Side-chain changes in a minibinder designed against Cmr5

The target is the bacterial CRISPR type III-B/RAMP module-associated protein Cmr5.

Target sequence: MTIQTRSQQFAQRAYQRIAARNPDDEYRSFARSFPSLIHTCGLAQALAFAKAKEKSDYLEDLAAVLSTQADTLERHSREHPVSGYIRLSRNALEAANWLKRYVEAAKEGT

Starting binder sequence: SSEREERFKRLLRYLRRLQEENGIEDDELEAPLRALERKLKQGKVNKGAFAALYLLIKFAEKEARRKNQ

Backbone model:
């Protein structure tokens, strides 16, 4: 029926999550930095950091962009074999970058 | 550039001192911090590395303030 690229799907979902969230400054600040955290230390450690710092709203939005749930995303980041983990990490990084783009586009300042 | 790397080093030292002085023991902070130290050794100090480091400093400063109430 409708043919969309993965990137278009991620963009649409990220837009919808950010619009529904109406993020505050704390969410925007975290979302701006999280792609860099994934790139620096990898997906599993970045997700563990977000969980430990009680960023459940962010993790829920990231999981929604990836068409999964936060607990499933966290579990898969720990349990997938190398090839699955690499693919998940690429997708999660792209999803996180879309969330970053939409919080930066929001008119709420910081 | 050497100025960028020196600024990054100063921020890393600040974060490490903040941890030591406040008794911050946080494995989820330590792992990304070690990754940033590796980026410095590799000469890969870019905008993304600074963004990650500022995030870690922000959370370490929050914890330090909590401990000093």
């Amino acid at each position: 029926m409708t043919i969309q690229t993965r990137s278009q799907q991620f963009a649409q979902r990220a837009y919808q999550r950010i619009a529904a969230r109406n993020p505050d400054d704390e969410y925007r600040s975290f979302a701006r930095s999280f792609p860099s955290l994934i790139h620096t230390c990898g997906l599993a450690q970045a997700l563990a950091f977000a969980k430990a710092k009680e960023k459940s709203d962010y993790l829920e939005d990231l999981a929604a962009v990836l068409s999964t749930q936060a607990d499933t995303l966290e579990r898969h980041s720990r349990e997938h074999p190398v090839s699955g983990y690499i693919r998940l990490s690429r997708n999660a990084l792209e999803a996180a970058n879309w969330l970053k783009r939409y919080v930066e586009a929001a008119k709420e300042g910081t | 550039s050497s100025e960028r790397e020196e600024r990054f080093k100063r921020l890393l030292r600040y974060l490490r001192r903040l941890q030591e002085e406040n008794g911050i023991e946080d494995d989820e902070l330590e792992a990304p911090l070690r990754a940033l130290e590796r980026k410095l050794k590799q000469g890969k100090v870019n905008k993304g590395a600074f963004a990650a480091l500022y995030l870690l400093i922000k959370f370490a400063e929050k914890e330090a303030r909590r401990k000093n109430q």

All structures and outcomes described here come from computed predictions of the interface, and none rests on measurement.

1. The first trial makes the change L55I in helix 3 of the binder, where the leucine lies against target residues F30, S33, L37 and F49. Predicted binding is greatly reduced, and the starting design remains the incumbent, the best design so far. The isoleucine keeps target F30 and S33 but loses L37 and F49. Because the two side chains are equal in size, the likely cause is shape, with branching near the backbone fitting this hydrophobic patch poorly.

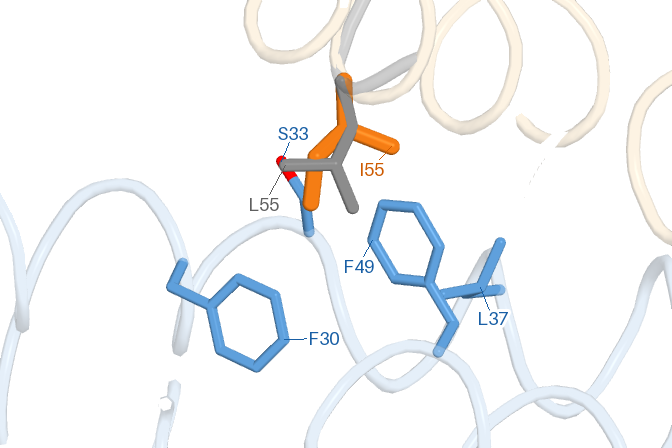
L55I with target F30, S33, L37 and F49, showing the old side chain in gray, the new one in orange and target residues in blue. Each close-up shows one of several predicted models, with close polar atoms joined by dashes; the text follows the consensus of the predictions, so the two can differ.

2. K39E and L55F are made together. Binder K39, in helix 2, rests on target T40, while binder L55 meets target F30, S33, L37 and F49. The pair is predicted to be severely damaging and is discarded. No reliable bound arrangement emerges, so the new contacts are unknown. The ring may be too bulky for the leucine's site, but its effect cannot be separated from that of the charge reversal.

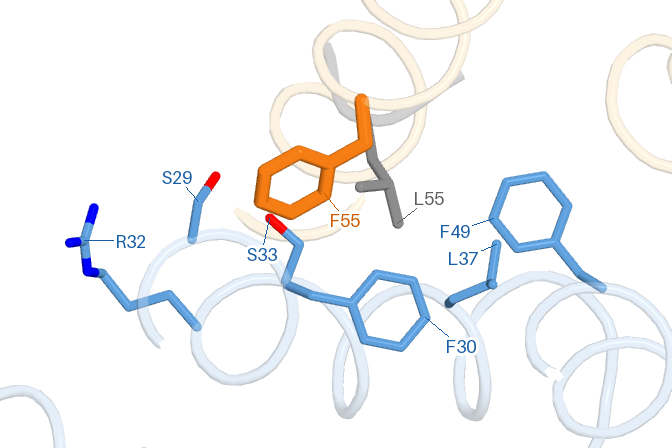
L55F laid onto the earlier design's pose, among target S29, F30, R32, S33, L37 and F49.

3. K39F alone puts an aromatic ring in place of the binder lysine that touches target T40. This is predicted to impair binding greatly, and the lysine stays. The variant cannot be placed on the target with confidence. A rigid, bulky ring may be harder to accommodate beside the threonine than a flexible polar chain.

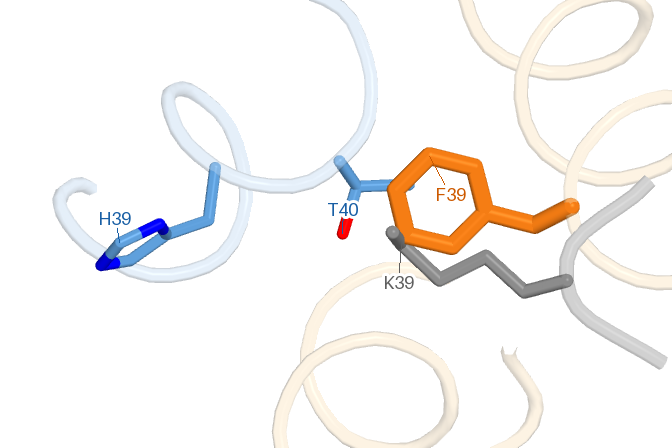
K39F beside target H39 and T40.

4. A52Y enlarges a helix 3 alanine of the binder whose methyl group meets target L37 and T40. Predicted binding is sharply reduced, so the incumbent stands. The model gives no dependable complex. The helix probably approaches the target so closely here that a tyrosine has no room.

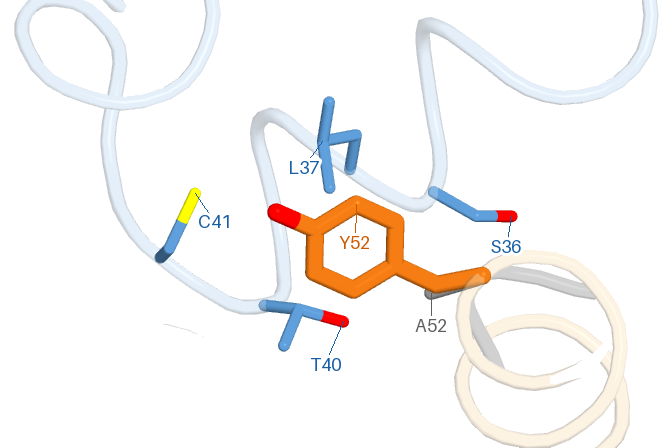
A52Y superimposed on the earlier design's pose, with target S36, L37, T40 and C41.

5. L56M exchanges the binder leucine lying against target F49 for another hydrophobic residue of similar size. The change is predicted to be highly damaging and is dropped. The binder's position becomes uncertain, leaving no contacts to explain so large an effect. Possibly the flexible methionine supports the local packing less well than a branched leucine.

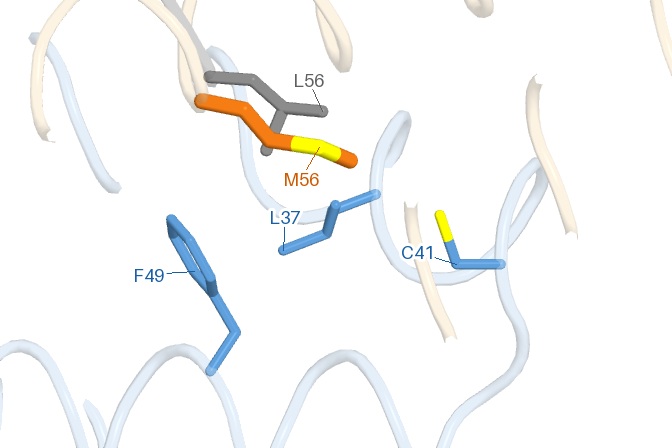
L56M near target L37, C41 and F49.

6. K39S shortens the binder side chain that rests on target T40 and removes its charge. Predicted binding is essentially unchanged, and the incumbent is retained. The serine makes no consistent contact with the target. This suggests that the lysine's contact contributes little, and that the result of trial 3 owes more to adding a ring than to losing the lysine.

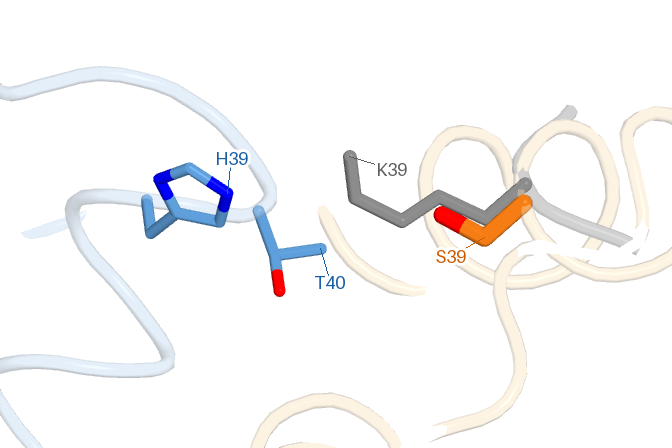
K39S with target H39 and T40.

7. E28A trims a glutamate in binder helix 2 that lies against target A48, F49 and A52. The change is predicted to be advantageous, and the variant becomes the incumbent. The alanine only grazes target F49, A52 and K53. The benefit plausibly comes from withdrawing a carboxylate from a nonpolar surface, where it would shed water without gaining a charged partner.

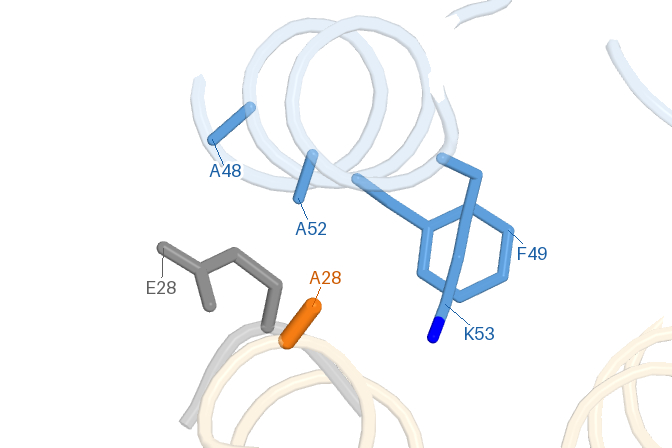
E28A facing target A48, F49, A52 and K53.

8. A51E and L55V are combined in binder helix 3. In the incumbent, A51 brushes target S36, and L55 rests on target S33. Together they are predicted to impair binding, and neither is kept. The glutamate forms a hydrogen bond to target S36 and the valine meets target L37 and F49 instead of S33, while binder A52 loses target L37. Valine, like isoleucine, branches near the backbone and may shift the helix, although the glutamate could also be responsible.

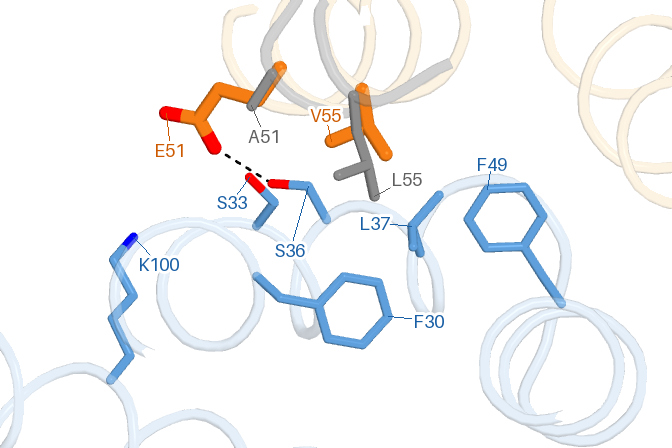
L55V and A51E with target F30, S33, S36, L37, F49 and K100.

9. L29I and A35I place two isoleucines in binder helix 2, where L29 scarcely reaches target F49 and A35 touches target T40 and C41. Predicted binding is improved, and both changes are carried forward. Binder I29 now lies along target K53, and I35 against target C41 and Q45. Elsewhere, binder L36 moves from target T40 to C41, the backbone of binder G48 gains a hydrogen bond to T40, and binder A31 loses target Q45. Added nonpolar contact and a small repositioning may explain the gain, but neither change can be credited alone.

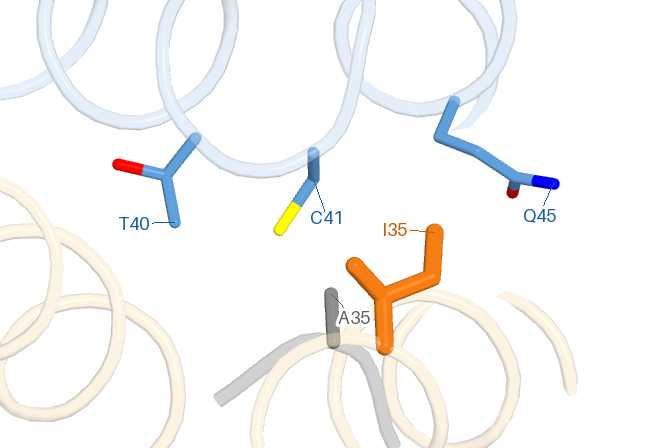
A35I next to target T40, C41 and Q45.

10. This trial pairs L36D with K62P. Binder L36 contacts target C41, and binder K62 forms a salt bridge with target E26 while lying near the like-charged target K55. The combination is predicted to impair binding severely and is set aside. No trustworthy placement of the binder results. Either change could be the cause, since aspartate brings charge to a nonpolar contact, and proline removes the salt bridge and tends to break helices.

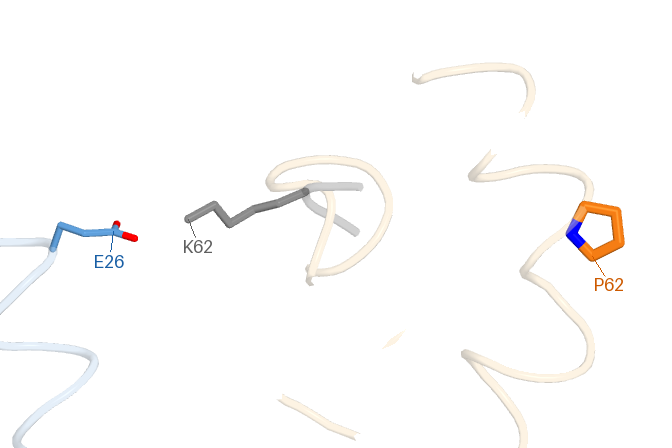
K62P laid onto the earlier design's pose, with target E26.

11. P32Q replaces the proline in binder helix 2 that sits against target C41. Predicted binding is reduced, so the proline is kept. The glutamine touches target C41 and F49 and forms a hydrogen bond to the backbone of target Q45, but binder L36 and A52 lose target C41 and L37, respectively. The longer side chain seems to win its own contacts at the expense of packing nearby.

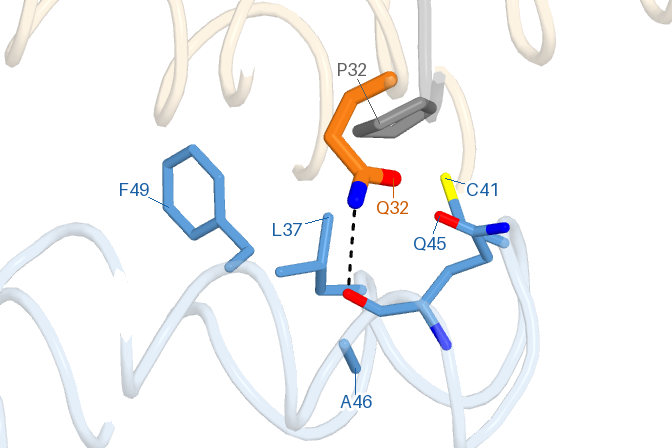
P32Q among target L37, C41, Q45, A46 and F49.

12. A49M lengthens a residue of binder helix 3 that makes only glancing contact with target T40. The change is predicted to be tolerated, with no advantage, and is not adopted. The methionine touches the threonine just as lightly, which suggests that its extra atoms lie outside the interface.

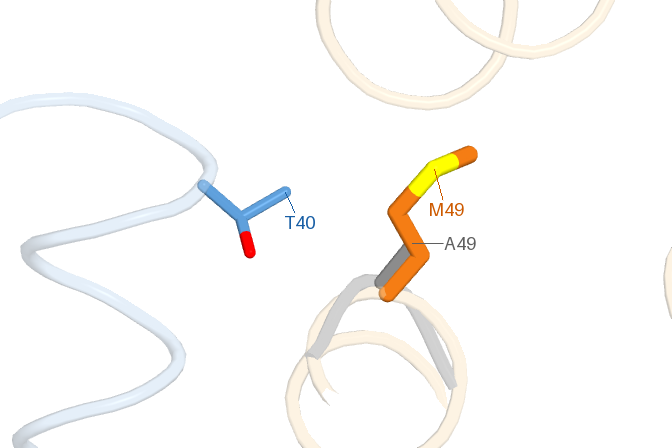
A49M near target T40.

13. K39R keeps the positive charge of the binder residue resting on target T40 but spreads it over a guanidinium group. Predicted binding is about the same, and the incumbent holds. The arginine lies against the threonine as the lysine does. Together with the serine variant, this points to a position that accepts polar side chains of quite different lengths.

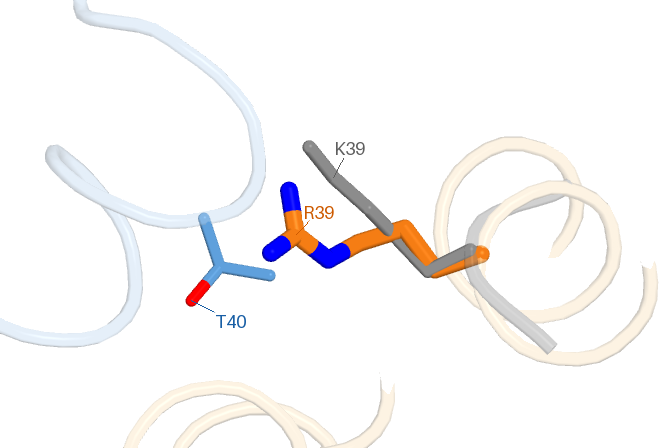
K39R beside target T40.

14. G48N adds a side chain to the glycine in binder helix 3 whose backbone is hydrogen-bonded to target T40. It is predicted to improve binding and enters the incumbent. The asparagine preserves the backbone bond, adds a hydrogen bond to target S36 and fits against target S36 and H39, although binder P32 and L36 both lose target C41. A small amide appears well matched to this polar patch, and replacing glycine may also steady the backbone.

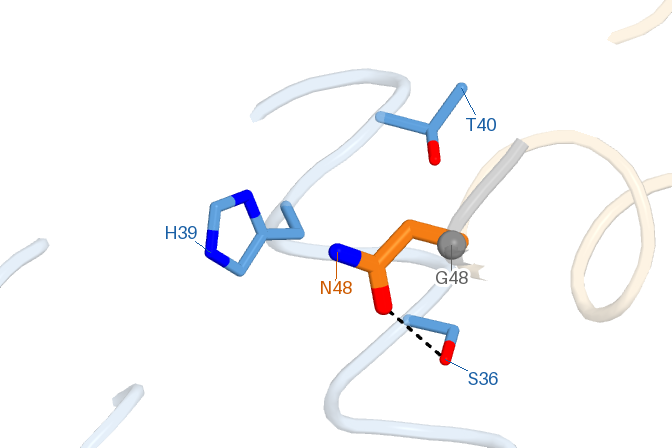
G48N with target S36, H39 and T40.

15. D26E adds one methylene group to the binder loop aspartate that forms a salt bridge with target K53. The change is predicted to be damaging, and the aspartate stays. The glutamate makes the same salt bridge, so the contacts do not explain the result. One possibility is that a longer, more flexible side chain costs more to hold in place.

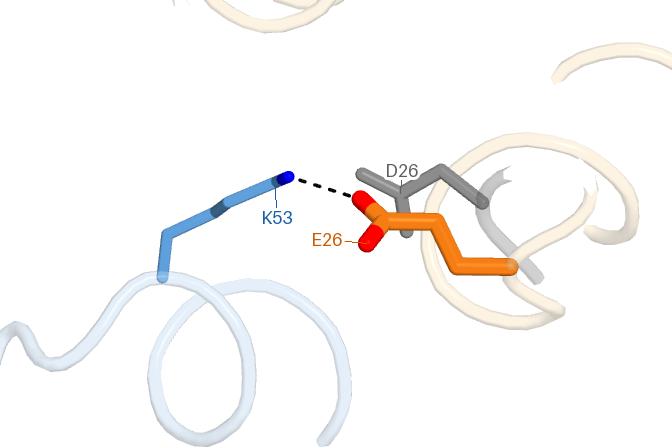
D26E opposite target K53.

16. D26E is now combined with K39R, altering both the binder's salt bridge to target K53 and its lysine contact with target T40. Predicted binding is reduced, and the incumbent is unaltered. The salt bridge persists, and the arginine both touches target T40 and forms a hydrogen bond to its backbone. Given trials 13 and 15, the glutamate is the likelier cause, and the added hydrogen bond apparently fails to compensate.

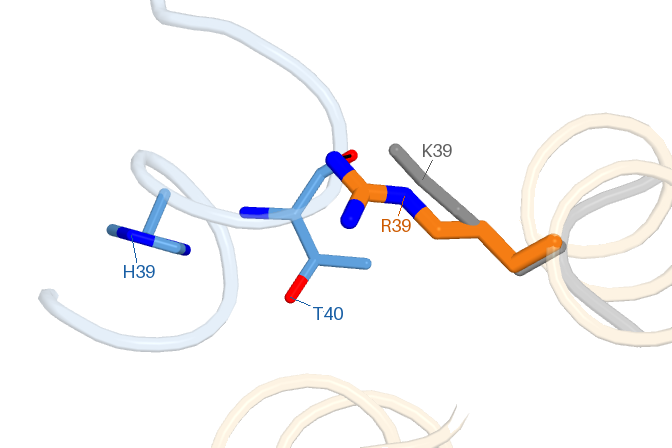
K39R with target H39 and T40.

17. A49S adds a hydroxyl group to the binder alanine that just reaches target T40. This leaves predicted binding effectively unchanged, and the alanine is retained. The serine's contact is equally faint, while binder L36 regains contact with target T40 to no evident benefit. As with methionine, the side chain here seems too peripheral to matter much.

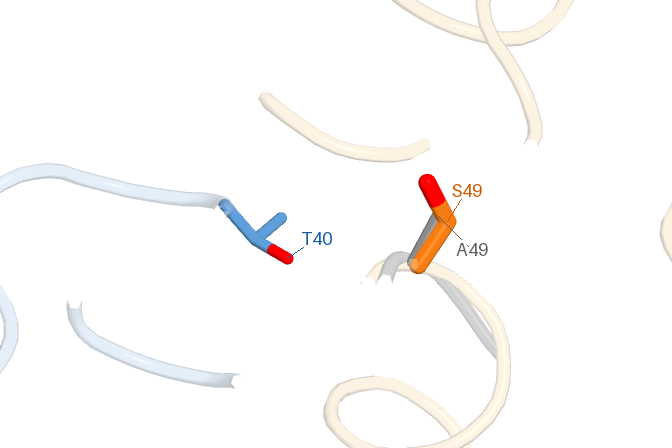
A49S near target T40.

18. D26I and F59Y are introduced together. Binder D26 pairs with the charge of target K53, and binder F59 nestles among target F30, F49, K53 and K55. The pair is predicted to be strongly damaging and is rejected. The isoleucine hardly reaches target K53, whereas the tyrosine keeps the ring's contacts and adds hydrogen bonds to target E26 and K55. Loss of the salt bridge is a plausible cause, but a cost from the new hydroxyl cannot be excluded.

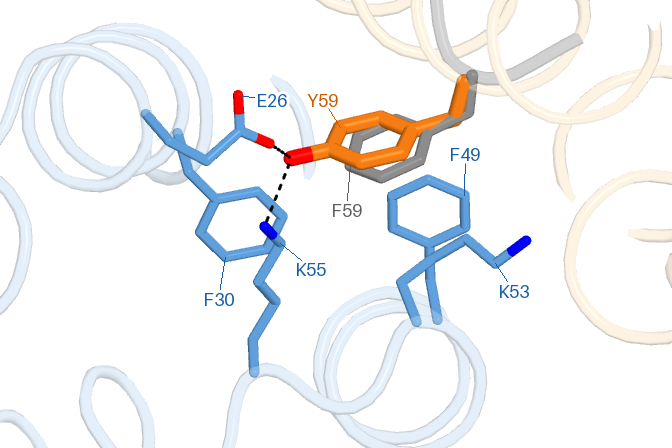
F59Y among target E26, F30, F49, K53 and K55.

The best design overall is the incumbent established in trial 14, which carries E28A, L29I, A35I and G48N. Its predicted binding is greatly improved over that of the starting design, and its interface is modelled with confidence.

Final binder sequence: SSEREERFKRLLRYLRRLQEENGIEDDAIEAPLRILERKLKQGKVNKNAFAALYLLIKFAEKEARRKNQ

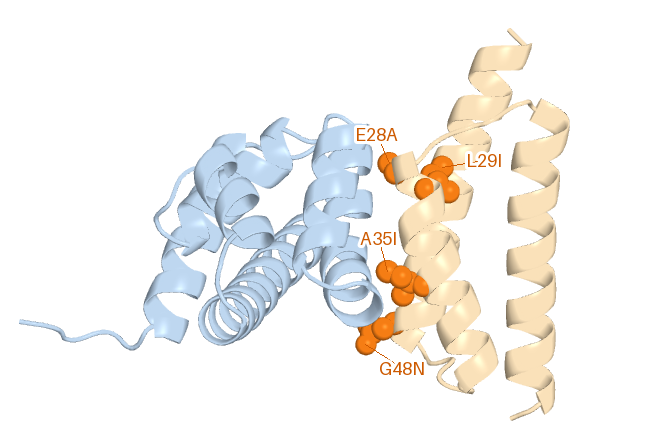
The final complex, with the target in pale blue, the binder in pale orange and the side chains that differ from the start as orange spheres.

The predictions favor a binder whose helix 3 fits closely against the target's hydrophobic F30, L37 and F49. That means a small residue at binder position 52 and leucines at 55 and 56, alongside the aromatic F59, which is never changed alone. Polar contacts flank this core. Asparagine at binder position 48 engages target S36, H39 and T40, and aspartate is preferred to glutamate at binder position 26, opposite target K53. Binder K58 and K62 reach target S29 and E26, though their separate contributions are untested. In helix 2, the predictions favor alanine over glutamate at 28, proline over glutamine at 32, and isoleucines at 29 and 35 taken as a pair.

Binder position 49 accepts methionine or serine, and 39 accepts serine or arginine. The predictions argue against aromatic residues at 39 and 52, and against even conservative replacement of the two core leucines. They also disfavor L36D with K62P and D26I with F59Y, each tested only as a pair. A new hydrogen bond is not enough by itself, and here it accompanies a predicted gain only when the contacts of helix 3 and the aspartate in the loop are preserved.